Researcher: The target is a toxin from the Cellulomonadaceae, and the chain modelled here may be only one domain of it. The binder is a nanobody, a single antibody domain that reaches its target mostly through three loops, CDR1 to CDR3.
Target sequence: MNIRWTGGADKHGVSREDAVNAMLRHQFRISPFGSSRVPGRAAPDLFIGPGLDGRLLEVMAEVADGRLVVFHVMDARPKILEAARRAQ
Starting nanobody: QVQLVESGGALVQPGGSLRLSCAASGFIPKDSFTRWYRQAPGKEREWVAGMIASSSVISYEDSVKGRFTISRDDARNTVYLQMNSLKPEDTAVYYCNVGDKDSYWGQGTQVTVSS

Computed backbone of the complex, before any changes:
Amino acid sequence: MNIRWTGGADKHGVSREDAVNAMLRHQFRISPFGSSRVPGRAAPDLFIGPGLDGRLLEVMAEVADGRLVVFHVMDARPKILEAARRAQ
Amino acid sequence: QVQLVESGGALVQPGGSLRLSCAASGFIPKDSFTRWYRQAPGKEREWVAGMIASSSVISYEDSVKGRFTISRDDARNTVYLQMNSLKPEDTAVYYCNVGDKDSYWGQGTQVTVSS
């Protein structure tokens, strides 16, 4: 399975390896997080987890049909982290 | 509801090998994440290995890289952890975790590495 990286996934300077680590080691996964971004596409998931150096990241991706499309990666924002904790 | 049962834990000598199994009683979603955790006495539960569904996206905690291998058999609804070159510091209760929207845990299987 290939990971696709689209939109603003790279714009916050977080490496793709950090994002993969955060998804696999996630402390929280919210599914779905919000509504579908594109008609006919699945609503995204939010992952909160550590990058390779341990800092907490937020990653948003569409996970469907054996595909993983990452469109948002950055340091975890306090409001997003709190939302994930409450959704748990 | 998915019920998970870990098995395969045992007492082994350093350098030994074990294969842990995590059998699901219900359907495991194809898009789920499957992960192994472990907890030693008096310590917090720590992540060991994880994989995204039945894919090649896999990662390991640094201390187990090259020694442990996570795998999944969809036909048997089972997740495996092959543990080689076991060390005393690998002694812990090992837990399987499977989840997509909802997170499911097994009850754990004891691994003891001692001479």
Where on the toxin does the nanobody sit, and how does it hold on?

Modeller: The site is built around a helix, V20 to R25, with H26 just after it, and neighbouring strands that carry R29, D45, F47, V63 and L68. It mixes greasy surface with charge. In the starting model, the nanobody's F33 in CDR1 covers the target's M23, L24, H26, R29 and F47. Its R35 bonds to the backbone of H26, and its I52 in CDR2 rests on L24 and L68. Both chains are numbered straight through from their first residue, so these are not standard antibody numbers. The poses are models, and every effect I report rests on a structure predictor's own score for the interface, not on an experiment. Each variant starts from the running best, the top-ranked design so far.

Researcher: The first variant makes three replacements: D31→S in CDR1, I58→T at the end of CDR2, and D100→Y in CDR3. Is it an improvement or a regression over the starting design?

Modeller: An improvement, by prediction, so all three carry forward. D100 barely meets the target's R29. Y100 packs against the target's D45, F47, V63 and L68, hydrogen-bonds to D45, and its backbone bonds to R29. S31 stays on V63 as D31 did, while T58 loses I58's faint touch on L24. The broad aromatic ring at 100 probably helps, but the whole pose shifts and the three replacements are not separated.

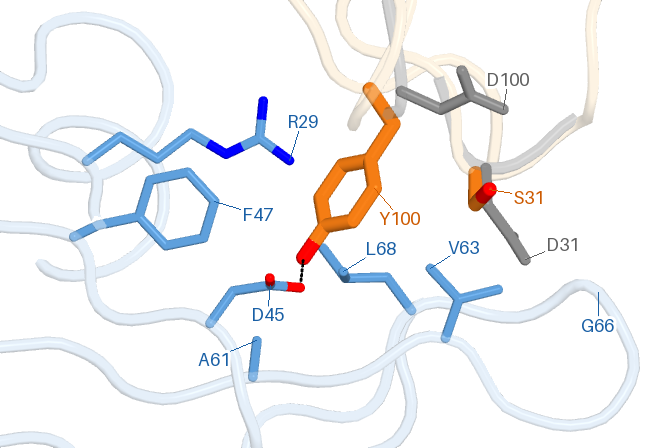
The old binder is laid onto the new pose for D31→S and D100→Y, with old side chains gray, new ones orange, and target residues such as R29, D45, F47 and V63 blue. Only one of the repeated predictions is pictured each time, with dashes for its possible hydrogen bonds; only those that persist from model to model count as bonds in the text.

Researcher: Next come F33→V in CDR1 and I52→F in CDR2. Which direction does the affinity for the target move?

Modeller: Upward, the model predicts, and both replacements are kept. V33 covers less than F33 did, keeping to the target's L24 and H26. F52 still lies on I3, L24 and L68 and adds M1 and M23, though it gives up V20. The pose shifts again: the binder's S31 now bonds to R29, and R35 regains its bond to the backbone of H26. A larger aromatic at 52 plausibly suits this greasy patch, but the pair came together.

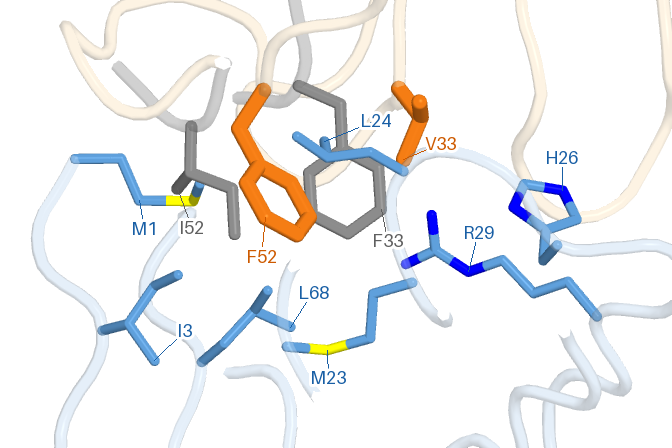
F33→V and I52→F are shown beside the target's M1, I3, M23, L24, H26, R29 and L68.

Researcher: Three CDR2 replacements follow: G50→P, S55→P and T58→M. Is this variant a stronger binder than the running best?

Modeller: No, it is predicted to be much weaker, and the running best stands. Before the change, G50 and T58 only graze the target's L24, and S55 rests on M1. Afterwards the model cannot settle on a reliable placement, so there are no new contacts to interpret. Two prolines may stiffen the loop into a shape that no longer fits, though M58 could share the blame.

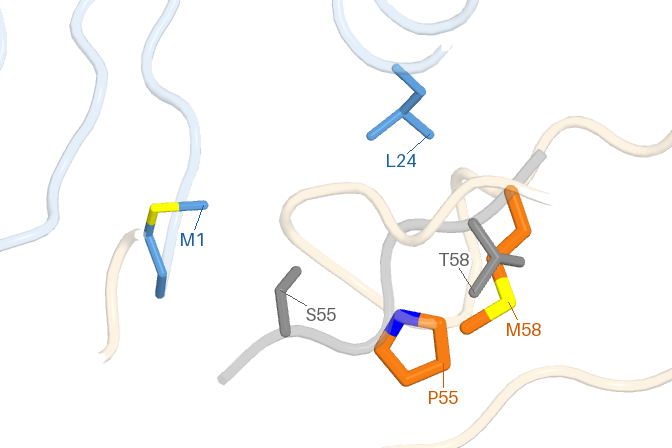
S55→P and T58→M are laid onto the earlier design's pose, near the target's M1 and L24.

Researcher: Now R35→S, deep in CDR1, with Y100→F in CDR3. Is that likely to be harmful to binding?

Modeller: Yes, likely harmful, by a plain margin, so neither is kept. R35 hydrogen-bonds to the backbone of the target's L24 and H26, whereas S35 just brushes L24. F100 packs on R29 as Y100 does. The visible loss is therefore at 35, where serine is probably too short to replace arginine's bonds, although the tyrosine's missing hydroxyl may also count.

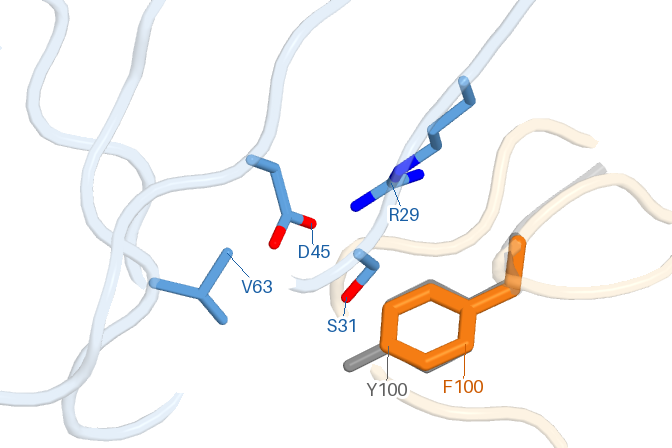
Y100→F is shown with the target's R29, S31, D45 and V63.

Researcher: Back in CDR1, K30→L is paired with V33→H. Give me a call: keep, cut, or indifferent?

Modeller: Cut; predicted binding worsens sharply. In the running best, K30 lies against the target's G66 and V33 against L24 and H26. The variant has no dependable pose, so the fate of those contacts is unknown. H33 would put a polar, possibly charged ring near R29 and H26, which may be unwelcome, but the trial cannot say which replacement does the damage.

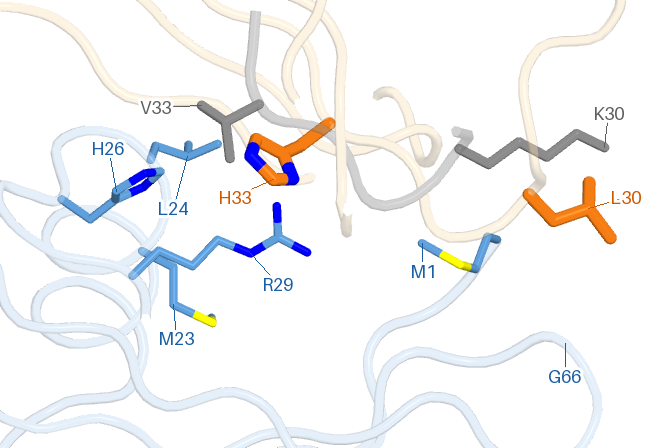
K30→L and V33→H are shown near the target's M23, L24, H26, R29 and G66.

Researcher: The next variant has K30→Q in CDR1, plus M51→Y and F52→V in CDR2. Is complex formation with the target favoured or disfavoured?

Modeller: Strongly disfavoured, according to the model, and the running best is unchanged. F52 spreads over the target's M1, I3, M23, L24 and L68; K30 sits on G66, and M51 hardly meets L24. No trustworthy placement emerges for the variant. Valine is much smaller than phenylalanine, so lost greasy cover at 52 is a reasonable suspicion, not an isolated cause.

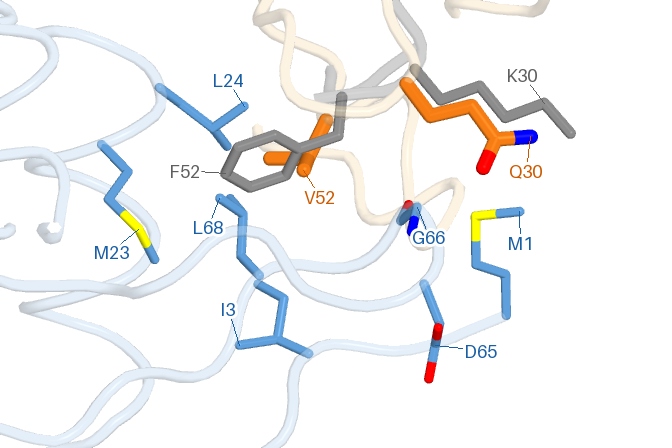
K30→Q and F52→V are shown with the target's M1, I3, M23, L24, G66 and L68.

Researcher: R35→Q in CDR1 now joins G99→W in CDR3. Improvement or regression over the running best?

Modeller: A regression, and a large one in the prediction, so both are dropped. R35 holds the backbone of the target's L24 and H26, while G99 only skims H26 and R29. The model finds no convincing pose for Q35 and W99. Glutamine is shorter than arginine and uncharged, and tryptophan is a great deal of bulk to put where glycine was; either could be at fault.

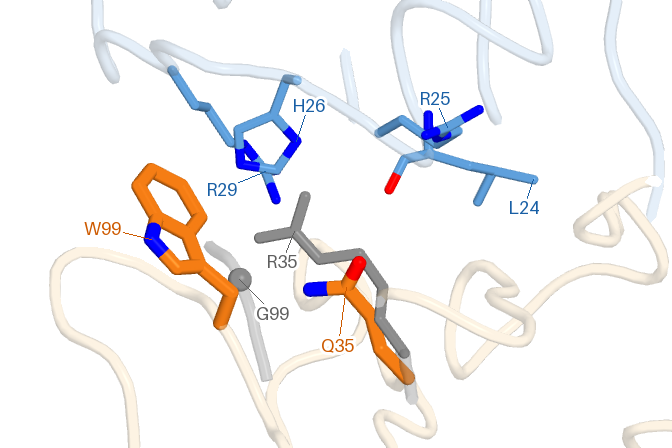
R35→Q and G99→W are shown near the target's L24, R25, H26 and R29.

Researcher: V33→I comes with F52→L and S54→P, the last two in CDR2. Which direction does the affinity move?

Modeller: Far downward, as predicted, so the running best stays. I33 actually covers more, adding the target's M23 and F47. L52 keeps M23, L24 and L68 but loses M1 and I3. P54 packs on R67 and L68, but S54's backbone-to-backbone bond with M1 is gone. The binder's S31 also loses its side-chain bond to R29, and R35 its bond to the backbone of L24. Lost polar bonds may outweigh the added greasy contact.

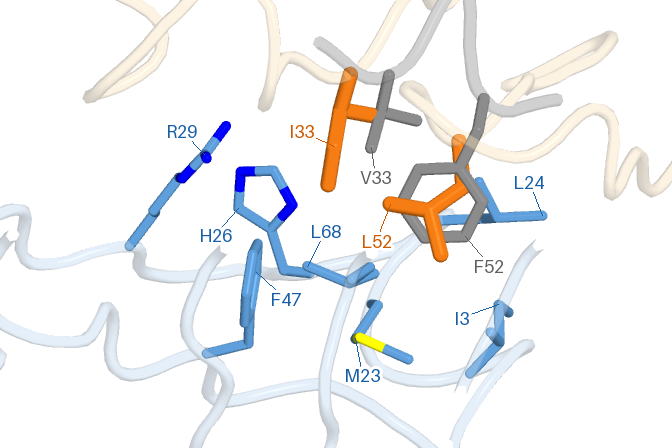
V33→I and F52→L are shown with the target's I3, M23, L24, H26, F47 and L68.

Researcher: S32→R in CDR1 and Y100→V in CDR3 are next. Is this variant a stronger binder than the running best?

Modeller: No, weaker, by the model's estimate, and neither replacement stays. R32 only brushes the target's R29, just as S32 did. V100 skims H26 and R29 where Y100 packed on R29. Elsewhere the binder's S31 loses its side-chain bond to R29, and S54 its backbone bond with M1. Valine probably offers too little surface at 100, and a second arginine beside R29 may not help either.

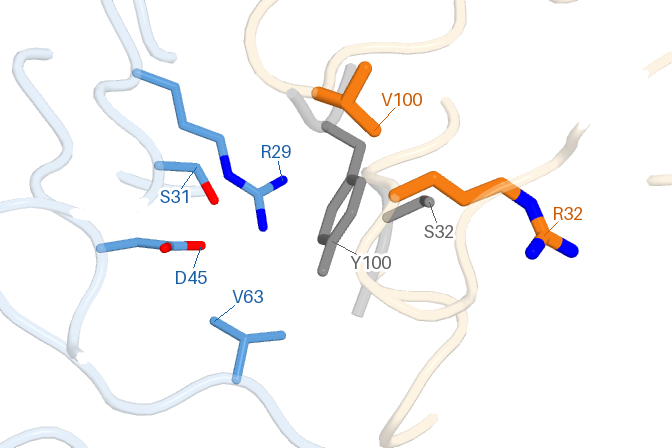
S32→R and Y100→V are shown with the target's R29, S31, D45 and V63.

Researcher: Two conservative-looking CDR1 replacements: S32→T and R35→K. Likely to be harmful?

Modeller: Yes, likely very harmful, so the running best holds. T32 grazes the target's R29 as S32 did. K35 still bonds to the backbone of H26 but no longer to that of L24. The backbone of the binder's S31 loses its bond to R29, though its side chain gains one to D45. Lysine keeps the charge but probably cannot match arginine's bonding. Even so, the contacts do not fully explain so large a drop.

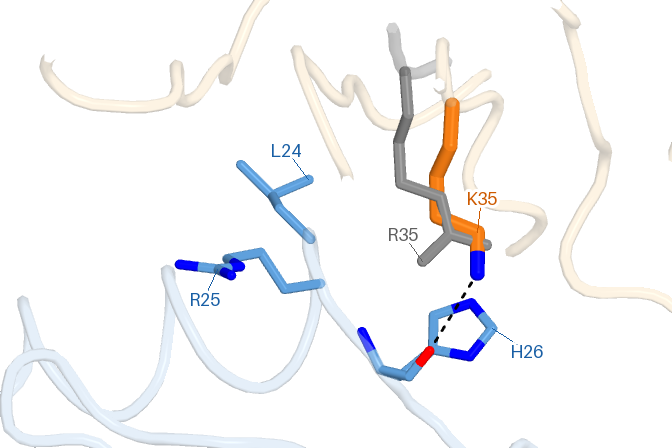
R35→K is shown beside the target's L24, R25 and H26.

Researcher: S32→T returns, this time with S55→R in CDR2. Keep, cut, or indifferent?

Modeller: Cut; binding is predicted to be far worse. R55 leaves the target's M1 but bonds to the backbone of G66 and R67 and packs on R67 and L68. Meanwhile R35 loses the backbone of L24, F52 loses I3, and S54 loses its backbone bond with M1. R55 gains contacts yet sits against another positive charge, R67, which may cost something. T32 cannot be cleared.

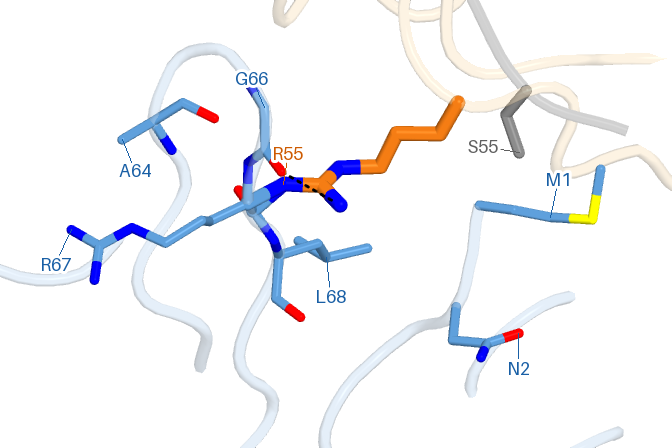
S55→R is shown with the target's M1, G66, R67 and L68.

Researcher: In CDR2, G50→L is combined with S59→Y. Is complex formation favoured or disfavoured?

Modeller: Strongly disfavoured, the model suggests, and both are discarded. G50 barely reaches the target's L24, while S59 hydrogen-bonds to N21. With L50 and Y59 the placement is unreliable. Both newcomers are much larger than what they replace, so crowding is a fair guess, but the two are not told apart.

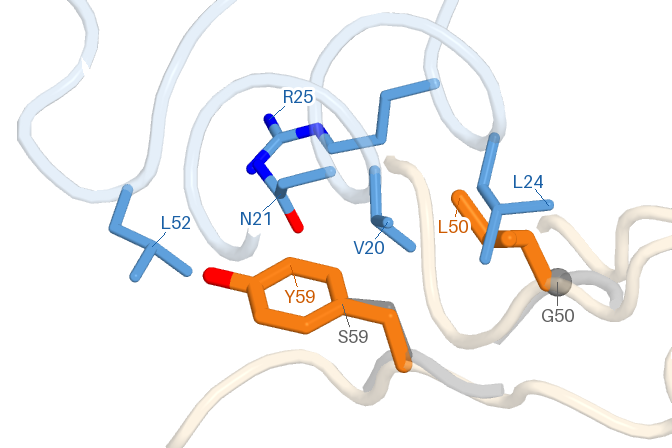
G50→L and S59→Y are laid onto the earlier design's pose, near the target's V20, N21, L24 and L52.

Researcher: S31→Q in CDR1 goes with S54→F in CDR2. Improvement or regression?

Modeller: Neither; it is predicted to perform about on par, so the running best is not replaced. Q31 keeps the backbone bond to the target's R29, loses the side-chain bond, and packs on V63. F54 covers M1, V63 and L68 but gives up S54's backbone bond with M1, and F52 loses I3. Greasy gains and polar losses may roughly cancel.

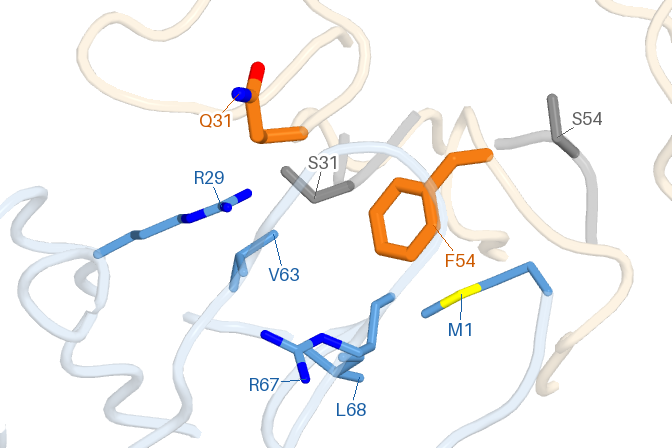
S31→Q and S54→F are shown with the target's M1, R29, V63, R67 and L68.

Researcher: V57→A at the end of CDR2 is paired with Y100→R in CDR3. Which way does the affinity go?

Modeller: Upward, by prediction, and both carry forward. R100 forms a salt bridge with the target's D45, bonds to the target's S31, and packs on R29 and V63, despite the like charge of R29 close by. A57 only grazes I3 and V20, where V57 packed. The framework's W47 also gains a bond to the backbone of L24. The new charge pairing with D45 is the likeliest help, though A57 arrived with it.

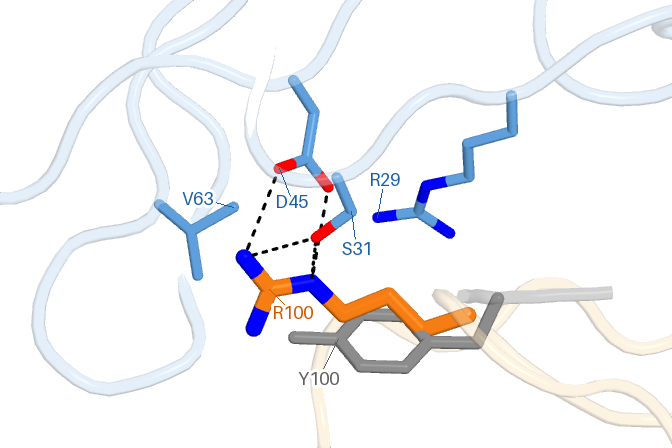
Y100→R is shown with the target's R29, S31, D45 and V63.

Researcher: On that new running best, CDR1 takes S31→G and V33→D. Is the variant a stronger binder?

Modeller: Yes, predicted stronger, and both are kept. G31 gives up S31's packing on the target's V63 and L68 but keeps the backbone bond to R29. V33 packed on L24 and H26; D33 instead forms a salt bridge with R29 and a hydrogen bond to H26. Placing a negative charge beside R29 probably matters most, but glycine's share is not isolated.

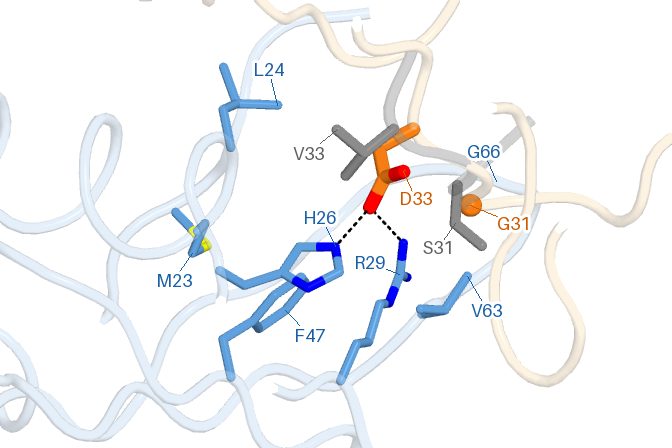
S31→G and V33→D are shown with the target's L24, H26, R29, F47 and V63.

Researcher: S59→M in CDR2 now comes with R100→Y, which restores the earlier tyrosine in CDR3. Harmful?

Modeller: Yes, likely very harmful, so the running best stays. S59 bonds to the target's N21 and packs on L24, and R100 pairs with D45. The variant yields no reliable pose. Methionine cannot hydrogen-bond as serine does, and tyrosine cannot form a salt bridge, so either loss could matter.

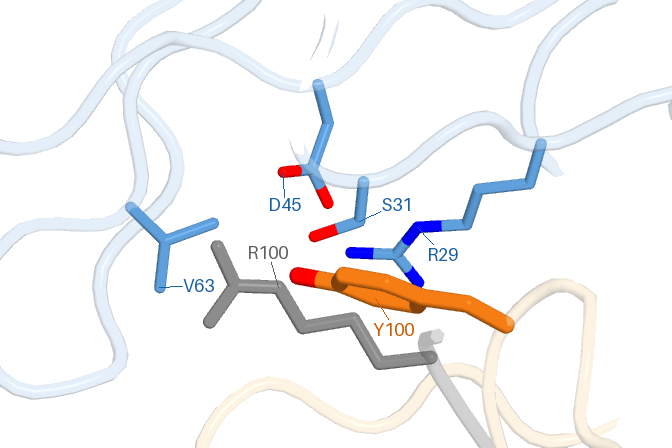
R100→Y is laid onto the earlier design's pose, with the target's R29, S31, D45 and V63.

Researcher: And G31→K in CDR1 with S59→H in CDR2: keep, cut, or indifferent?

Modeller: Cut; predicted binding falls steeply. G31's backbone bonds to the target's R29, and S59 bonds to N21 and packs on L24. Again the model offers no dependable placement. K31 would bring a positive charge towards R29, a plausible source of repulsion, while the effect of H59 remains unclear.

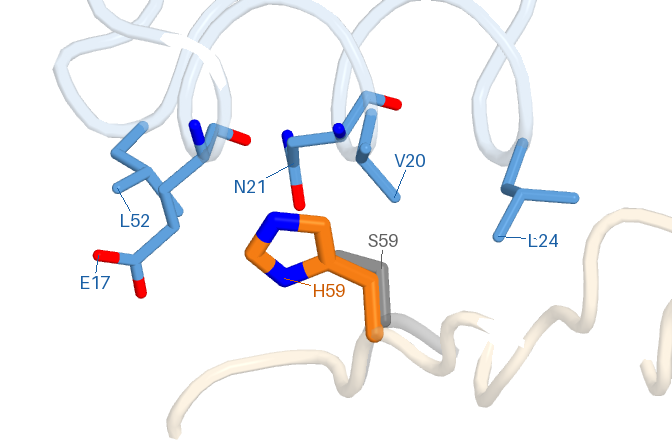
S59→H is laid onto the earlier design's pose, near the target's V20, N21, L24 and L52.

Researcher: Which design ends up on top?

Modeller: The one carrying S31→G and V33→D, predicted to be far better than the start. Relative to the start it has G31, D33, F52, A57, T58 and R100.
Final nanobody: QVQLVESGGALVQPGGSLRLSCAASGFIPKGSDTRWYRQAPGKEREWVAGMFASSSATSYEDSVKGRFTISRDDARNTVYLQMNSLKPEDTAVYYCNVGRKDSYWGQGTQVTVSS

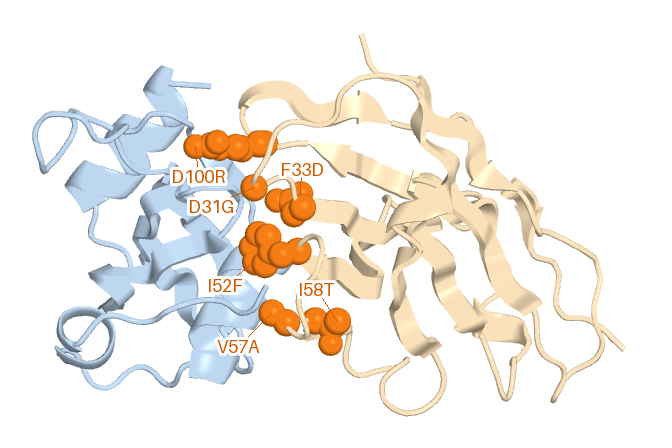
The whole final complex has the target in pale blue, the binder in pale orange, and the side chains that differ from the start as orange spheres.

Researcher: So what does this target want from a binder?

Modeller: The predictions favor charges placed opposite the target's own, around a greasy centre. At 33, an acid facing R29 looks best; valine served earlier, while the histidine and isoleucine variants fell away. At 100, arginine paired with D45 does well. Tyrosine was a useful step, but the phenylalanine and valine variants ranked lower, as did the later return to tyrosine.

At 52, a large aromatic suits the patch around M23, L24 and L68; variants with valine or leucine there did much worse. Arginine at 35 seems hard to replace, since serine, glutamine and lysine all came with losses. Position 59 appears to want a small polar serine near N21, and 31 something small whose backbone can reach R29, though glutamine was tolerated.

The predictions advise against proline or bulk at 50, proline or arginine at 55, and added positive charge at 31. They also favor leaving K30 and S32 alone. Most of these replacements were tried in company, so treat each lesson as a lead to test singly, and whether any of these designs binds at all is still unknown.